# Designing a two-helix minibinder against a DUF523 domain-containing protein

## The surface being covered

The target is a DUF523 domain-containing protein from Pleomorphochaeta sp. The patch covered by the binder mixes greasy and charged ground. L132, G133, V134 and L135 form a run with nonpolar side chains and exposed backbone, L144 and F148 add more nonpolar surface, and D143 and D147 bring negative charge.

The binder is a 73-residue minibinder. In its starting form, helix 1 lays I6, M9, F16, L17 and L20 on this patch, while N13 hydrogen-bonds to the backbone of G133. Helix 2 adds K44, Y48, L52, R54, F59 and Q62. All structures and outcomes here are computed, each effect being judged by comparing a structure prediction model's view of the two interfaces; nothing is measured.

Target sequence: MNILISRCLLGFPCRYDGKAFKKESLNELINTYKNVHNFIAVCPEVESGMEVPRLPCEIVNDKVLNTAGEDKTEFFNKGARIACNKAKANNIKLAILKSNSPSCGVNFIYDGSFTNKIVEGSGITVRELTKLGVLVVTENDLDLIHDFLKSDLTIE

Starting binder sequence: MSLEEILKMVEENYRFLDKLYKRQKKRLKKEEKSSKKNKKSIKKIRKYMKSLKRSMKSFRRQIRTLERAIKKQ

Folding the sequences together gives this model.
């Protein structure tokens, strides 16, 4: 099966600050299943043409702004389209995306004040993948990821 | 993708989540009846059930939205 995953969760240094994400339990889970499932990487922000490193962004109302007040909404929309095209092309039913990001945050995102405050909401890419019926989870949903990858799930 | 194809996937994912939720509910009941009373395990199961329920609510709303859109066709 094909699984969509944020590139930084695979250990690539593509976050806005140039760092990778490290979580040993996630790495172990991925390694367990990489010979049975195909993990397809996506970084919506980098693939849309944004640099690494780059100024951090937060969702402000219906736009995505960086700390300099620049409107980056179109980059995020383009990144979401790229992710959705990968999802359609690969019959993606599960996406594992990095929590809290303006592109990939699931259930929780930063509130647009640039003060590390979190509110309920979804990142731009998450919203678009969800419209396709994709189950979207984060690195914090290890039990669900395991159950999905191990399960006798029959997808029609 | 057609709206009908999307609805089918959303329904399959909802059904999967519902099956998992019911499994965790049984597991919780068994842990709560155990004389050795593993508080850490109970807390973990409850957290997982809460996460599953949140996802199920989201899919249920999407099913309603898709069903309305399909009727409109």
């Amino acid at each position: 099966m094909n699984i969509l995953i944020s590139r930084c969760l695979l250990g690539f240094p593509c976050r806005y600050d140039g760092k990778a994400f490290k979580k040993e339990s996630l790495n172990e889970l991925i390694n367990t299943y990489k010979n049975v499932h195909n993990f397809i990487a996506v970084c919506p922000e980098v693939e849309s043409g944004m640099e690494v490193p780059r100024l951090p962004c937060e969702i402000v109302n219906d736009k995505v702004l960086n700390t300099a007040g620049e409107d980056k909404t179109e980059f995020f929309n383009k990144g979401a389209r790229i992710a959705c095209n990968k999802a359609k092309a690969n019959n993606i039913k599960l996406a594992i995306l990095k929590s809290n990001s303006p592109s990939c945050g699931v259930n929780f995102i930063y509130d647009g004040s640039f003060t590390n405050k979190i509110v309920e909401g979804s990142g731009i890419t998450v919203r678009e993948l969800t419209k396709l019926g994709v189950l979207v989870v984060t690195e914090n949903d290890l039990d669900l990821i395991h159950d999905f990858l191990k399960s006798d799930l029959t997808i029609e | 993708m057609s709206l009908e194809e999307i609805l089918k996937m959303v329904e399959e994912n909802y059904r999967f989540l519902d099956k998992l939720y019911k499994r965790q509910k049984k597991r919780l009941k068994k842990e709560e009846k155990s004389s050795k009373k593993n508080k850490k395990s109970i807390k973990k199961i409850r957290k997982y059930m809460k996460s599953l329920k949140r996802s199920m609510k989201s899919f249920r709303r999407q099913i309603r939205t898709l069903e309305r859109a399909i009727k409109k066709q």

## Around L135, L144 and D147

Trial 1 makes the swaps S55Y + R68A, both on helix 2, where neither S55 nor R68 has a steady contact with the target. The pair is predicted to improve binding, and both swaps are carried forward. Y55 now packs on the target's V106, V137, D141 and L144 and hydrogen-bonds to D141. A68 still touches nothing, so the aromatic ring and hydroxyl of Y55 are the likelier source of the gain.

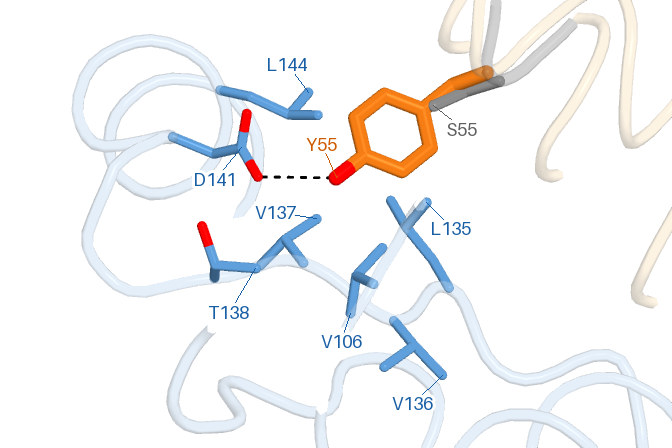
S55Y on the binder near target residues V106, V137, D141 and L144; old side chain gray, new one orange, target blue. Only one of the repeated predictions is pictured each time, with dashes for its possible hydrogen bonds; a bond that most other predictions lack is treated as absent in the text.

Trial 2 tests L20H + R54E. In the template, L20 packs on D147 and R54 on N107. Together the swaps are predicted to impair binding strongly, so the template stays. H20 does hydrogen-bond to D147, but E54 loses N107, and Y48 loses both its packing on D143 and its bond to that residue's backbone. The lost contacts probably outweigh the new one, though the two swaps cannot be separated.

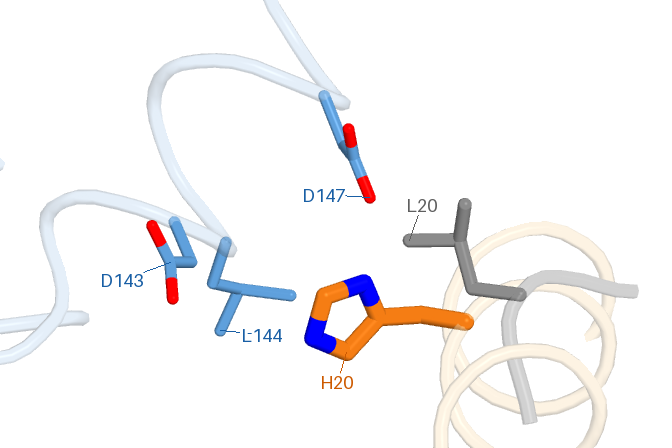
L20H on the binder, with target residues D143, L144 and D147.

Trial 3 pairs L17F on helix 1 with F59K on helix 2. L17 packs on L144, and F59 on L135. The result is predicted to impair binding by a wide margin, and the template is kept. The model no longer places the binder with confidence, so new contacts cannot be read. A plausible reason is that K59 puts a charge where a nonpolar ring met a leucine.

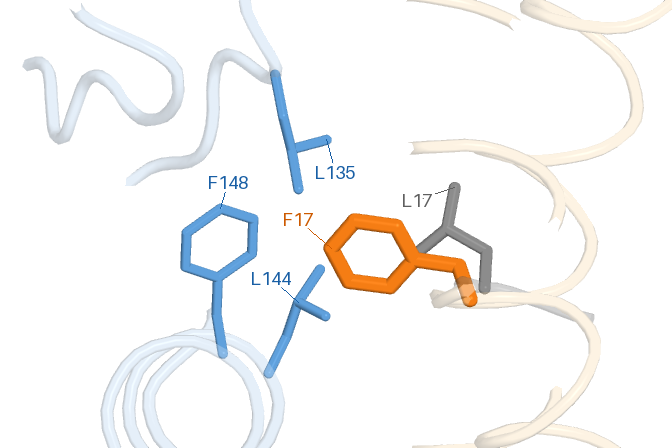
L17F laid onto the earlier design's pose, with target residues L135, L144 and F148.

Trial 4 combines three helix 2 swaps, L52E + Y55V + Q62E. L52 only grazes L144, Y55 holds its packing and its bond to D141, and Q62 hydrogen-bonds to the backbone of T130. This set is predicted to impair binding severely; the template does not change. Again the placement is too uncertain to read. Valine has neither the ring nor the hydroxyl of Y55, which may contribute, but no swap is isolated.

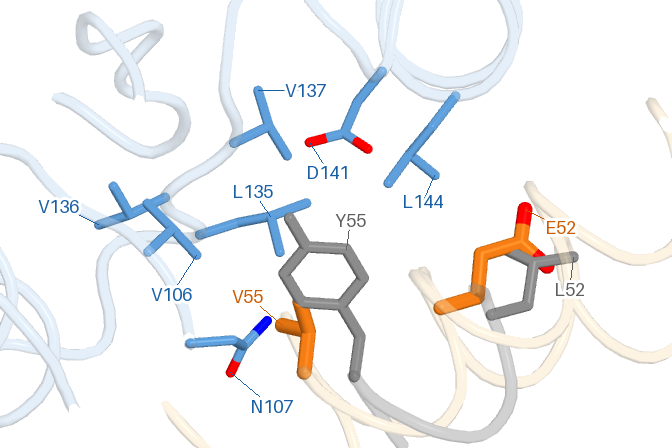
Y55V and L52E on the binder, with target residues V106, V137, D141 and L144.

Trial 5 tries F16Y + Y55N. F16 packs on F148 and S151, and Y55 is as before. Binding is predicted to be strongly impaired, and the template stands. Y16 keeps its packing and adds hydrogen bonds to S151 and to the backbone of D147. N55, however, packs only on L135. The small, polar asparagine probably cannot replace the broad contact of tyrosine.

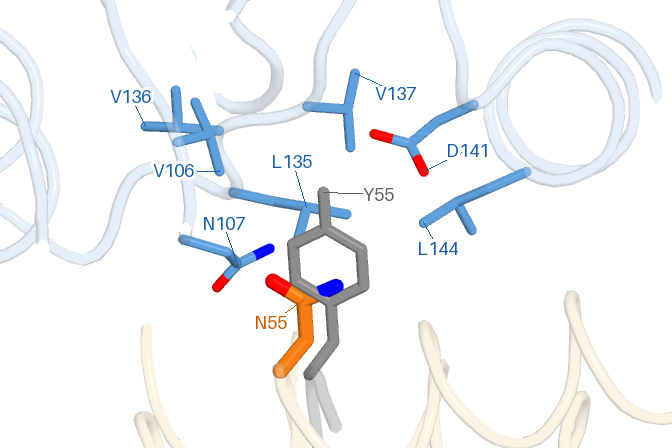
Y55N on the binder, with target residues V106, L135, V137, D141 and L144.

## The K93 loop and the L132 edge

Trial 6 swaps M9F + S51D. M9 packs on K93, G133 and V134, while S51 hydrogen-bonds to D141. The pair is predicted to impair binding strongly and is dropped. No reliable pose emerges to show what F9 or D51 does. One likely problem is charge, since D51 would bring a second negative group to D141.

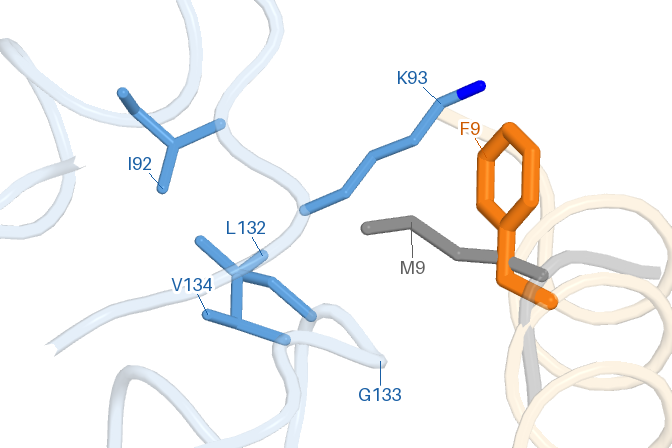
M9F on the binder, with target residues K93, L132, G133 and V134.

Trial 7 brings in I6E + Y55W + F59P. I6 packs on L132, Y55 holds its usual contacts, and F59 packs on L135. The trio is predicted to impair binding greatly, leaving the template in place. The binder settles in a different pose: W55 packs on G11, F12 and P13, while E6 and P59 have no steady contact. Proline tends to break helices, which may be part of the cause. Because the pose moves, this is no clean test of tryptophan at 55.

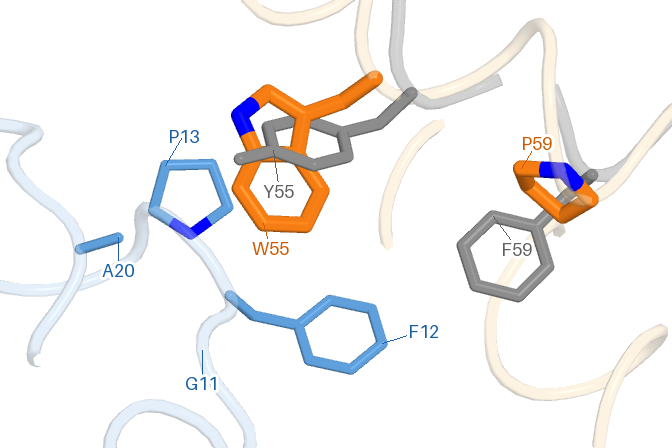
Y55W and F59P, the old binder laid onto the new pose, with target residues G11, F12 and P13.

## From D147 across to K93

Trial 8 makes L20K + L52K, one swap on each helix. L20 packs on D147, and L52 lightly touches L144. The double swap is predicted to impair binding by a large margin, and the template is unchanged. The pose is not dependable enough to list contacts. Losing two nonpolar side chains probably costs more than any attraction between lysine and the nearby acids returns.

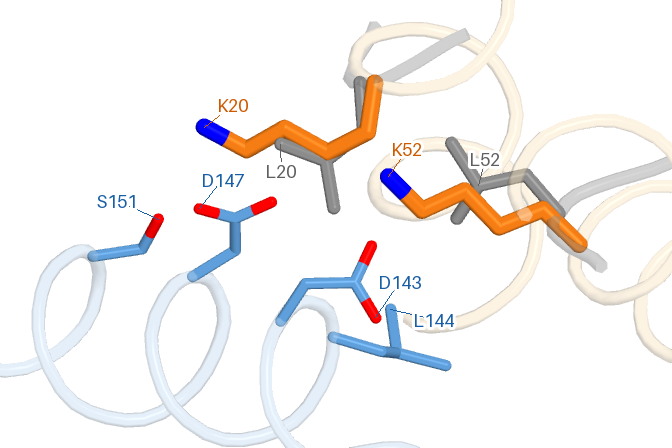
L20K and L52K on the binder, with target residues D143, L144 and D147.

Trial 9 tests Y14F + L20M on helix 1. Y14 has no steady target contact; L20 packs on D147. These swaps are predicted to improve binding strongly, and both enter the template. Their own contacts explain little, as M20 still packs on D147 and F14 touches nothing. Elsewhere, V10 gains G133, L17 gains L135 and E12 forms a salt bridge with K93, while Y48 loses a hydrogen bond to the backbone of L144. A small shift of the helix may lie behind this, but the cause stays open.

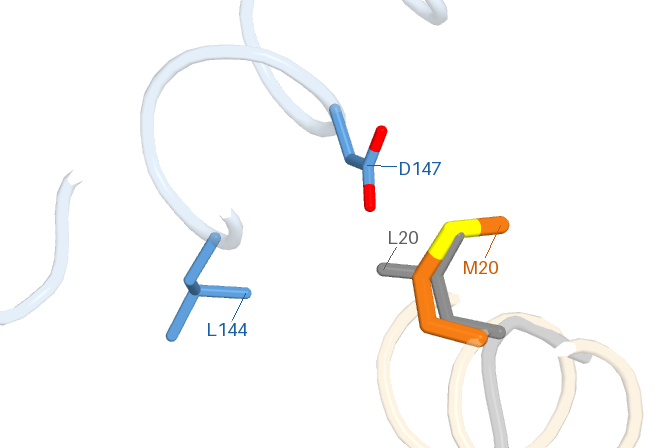
L20M on the binder, with target residues L144 and D147.

Trial 10 swaps M9L + E12Y + Y55H. M9 packs on K93 and G133, E12 holds its salt bridge with K93, and Y55 packs on V106, L135, V137, D141 and L144 and bonds to D141. The set is predicted to improve binding, and all three are carried forward. L9 adds V134, and Y12 packs on K93. H55 keeps only L135, but N13 and F16 now reach L135 too, and Q62 also bonds to the backbone of K131. Since H55 gives up contacts, the gain may come from the other changes; nothing isolates it.

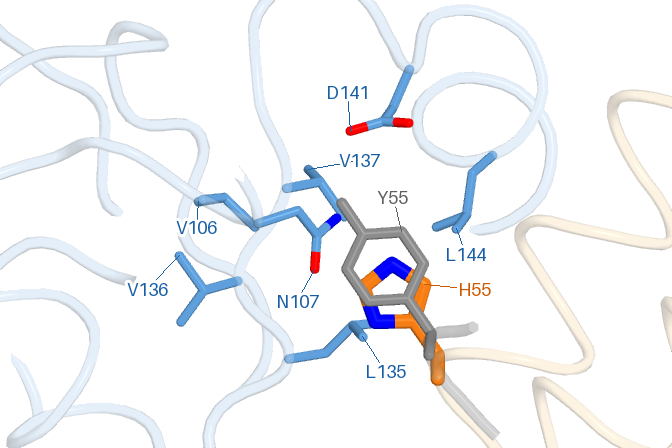
Y55H on the binder, with target residues V106, L135, V137, D141 and L144.

## From T130 to L135, and the helix ends

Trial 11 tries Y12Q + Q62Y. Y12 packs on K93, and Q62 hydrogen-bonds to the backbone of T130 and K131. Binding is predicted to stay about the same, so the template is kept. Q12 only brushes K93 and E156, whereas Y62 packs on K131 and keeps that backbone bond but loses T130. Small losses and gains may cancel.

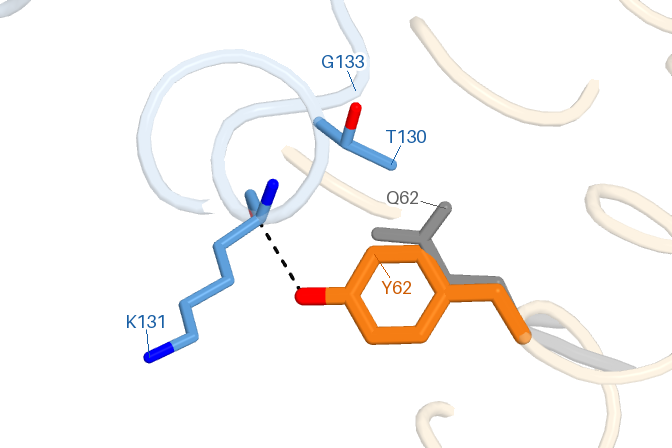
Q62Y on the binder, with target residues T130, K131 and G133.

Trial 12 pairs I6F with Y48H. I6 packs on L132; Y48 packs on D143, L144 and D147 and hydrogen-bonds to D147 and to the backbone of D143. The swaps are predicted to impair binding strongly, and the template remains. F6 packs on K131 and L132, but H48 merely grazes L144. Losing the tyrosine's bonds is the likelier cause.

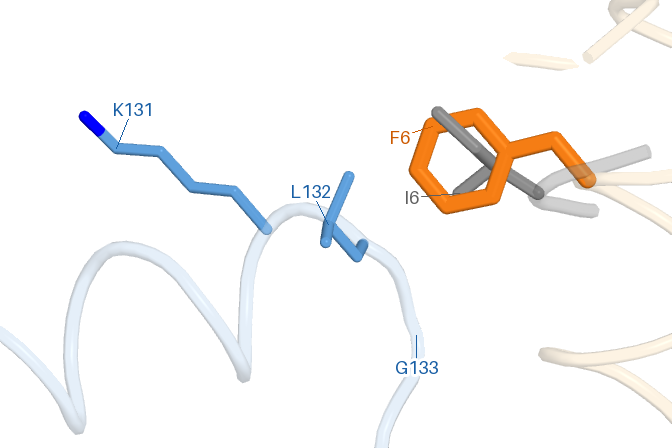
I6F on the binder, with target residues K131, L132 and G133.

Trial 13 tests K8E + F14Y on helix 1, where neither K8 nor F14 has a steady contact. The predicted effect on binding is negligible, and the template stays. E8 and Y14 touch nothing either, which fits, although R54 loses its packing on N107.

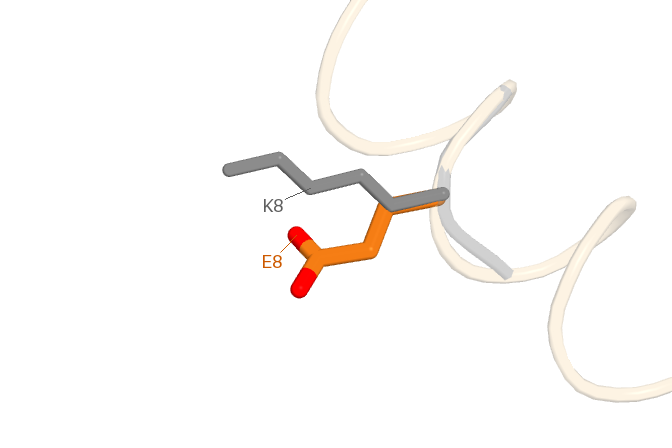
K8E on the binder, with no target residue close enough to be drawn.

Trial 14 makes I6K + F59Y. I6 packs on L132, and F59 on G133 and L135. Together they are predicted to impair binding, though less drastically than many earlier sets, and are not kept. Y59 holds its packing and gains hydrogen bonds to the backbone of G133, V134 and L135. K6 still packs on L132, but a charged side chain probably suits that leucine less well than isoleucine.

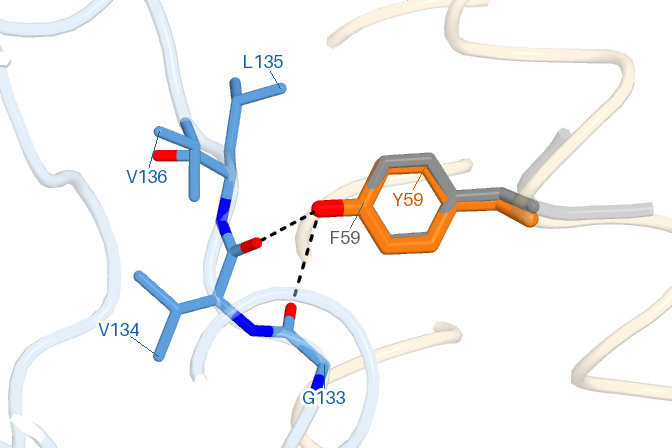
F59Y on the binder, with target residues G133, V134 and L135.

Trial 15 combines Y12Q + K44S + Q62L. Y12 packs on K93, K44 forms a salt bridge with D143, and Q62 bonds to the backbone of T130 and K131. The trio is predicted to impair binding strongly, so the template holds. Q12, S44 and L62 all make only light contact. Y12Q was nearly neutral alongside Q62Y, so suspicion falls on losing the charge at 44 and the hydrogen bonds at 62.

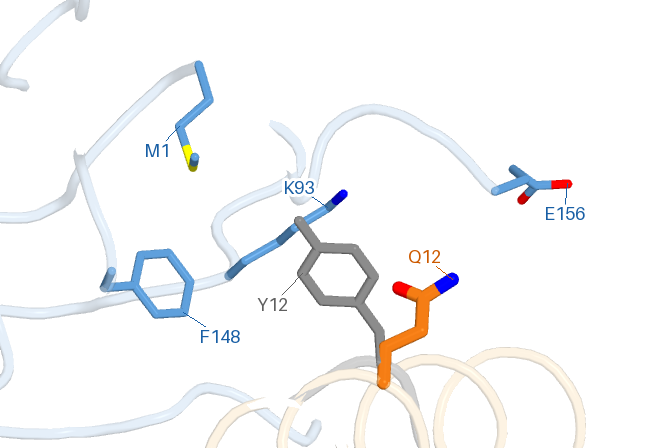
Y12Q on the binder, with target residues K93, F148 and E156.

Trial 16 swaps I6Y + L9Y. I6 packs on L132, and L9 on K93, G133 and V134. The pair is predicted to impair binding severely and is set aside. Y6 gains hydrogen bonds to the backbone of K131, L132 and G133, and Y9 moves to N91, I92 and K93, leaving G133 and V134. N13 also loses L135. The larger side chains may disturb their neighbors.

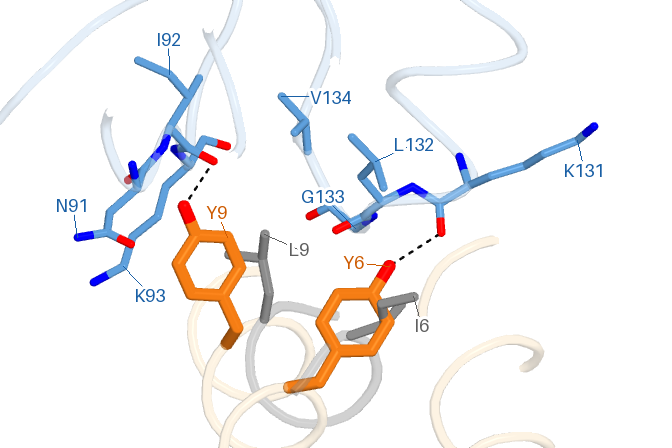
L9Y and I6Y on the binder, with target residues I92, K93, L132, G133 and V134.

Trial 17 tests N13D + R54Y. N13 hydrogen-bonds to the backbone of K93 and G133 and packs on L135; R54 packs on N107. Binding is predicted to be strongly impaired, and the template is retained. Y54 still packs on N107, but D13 only skims its surroundings. The lost backbone bonds are the likely reason.

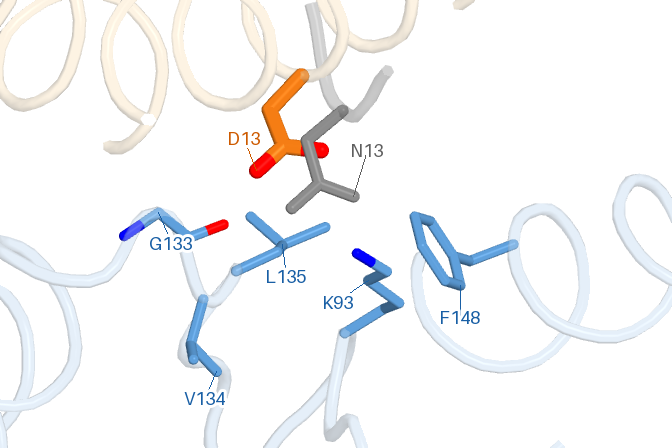
N13D on the binder, with target residues K93, G133, V134 and L135.

The best design overall is therefore the one from trial 10, predicted to bind far better than the start.

Final binder sequence: MSLEEILKLVEYNFRFLDKMYKRQKKRLKKEEKSSKKNKKSIKKIRKYMKSLKRHMKSFRRQIRTLEAAIKKQ

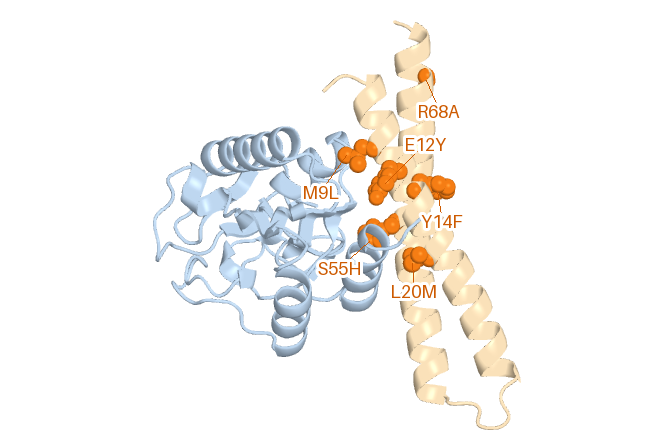
The whole final complex, target pale blue and binder pale orange, with side chains that differ from the start as orange spheres.

## What this target wants from a binder

The predictions favor a nonpolar face on helix 1. Position 6 is best left as isoleucine on L132: glutamate, phenylalanine, lysine and tyrosine all appear in losing sets, though never alone. Position 9 favors leucine over G133 and V134, and position 20 favors methionine beside D147, where histidine and lysine fall in losing sets. N13 should stay, for its bonds to the backbone of K93 and G133.

On helix 2, the predictions favor keeping Y48 for D143 and D147, K44 for D143, and a nonpolar ring at 59 near L135. Position 55 accepts tyrosine or histidine; valine and asparagine come with losses. Position 62 works as glutamine, and perhaps tyrosine, bonded to the K131 backbone.

Positions 8, 12 and 14 look more tolerant. What to avoid is charge against the leucines, extra acid near D141, and proline within the helix. Most swaps were tried in company, so single-swap tests would sharpen these lessons.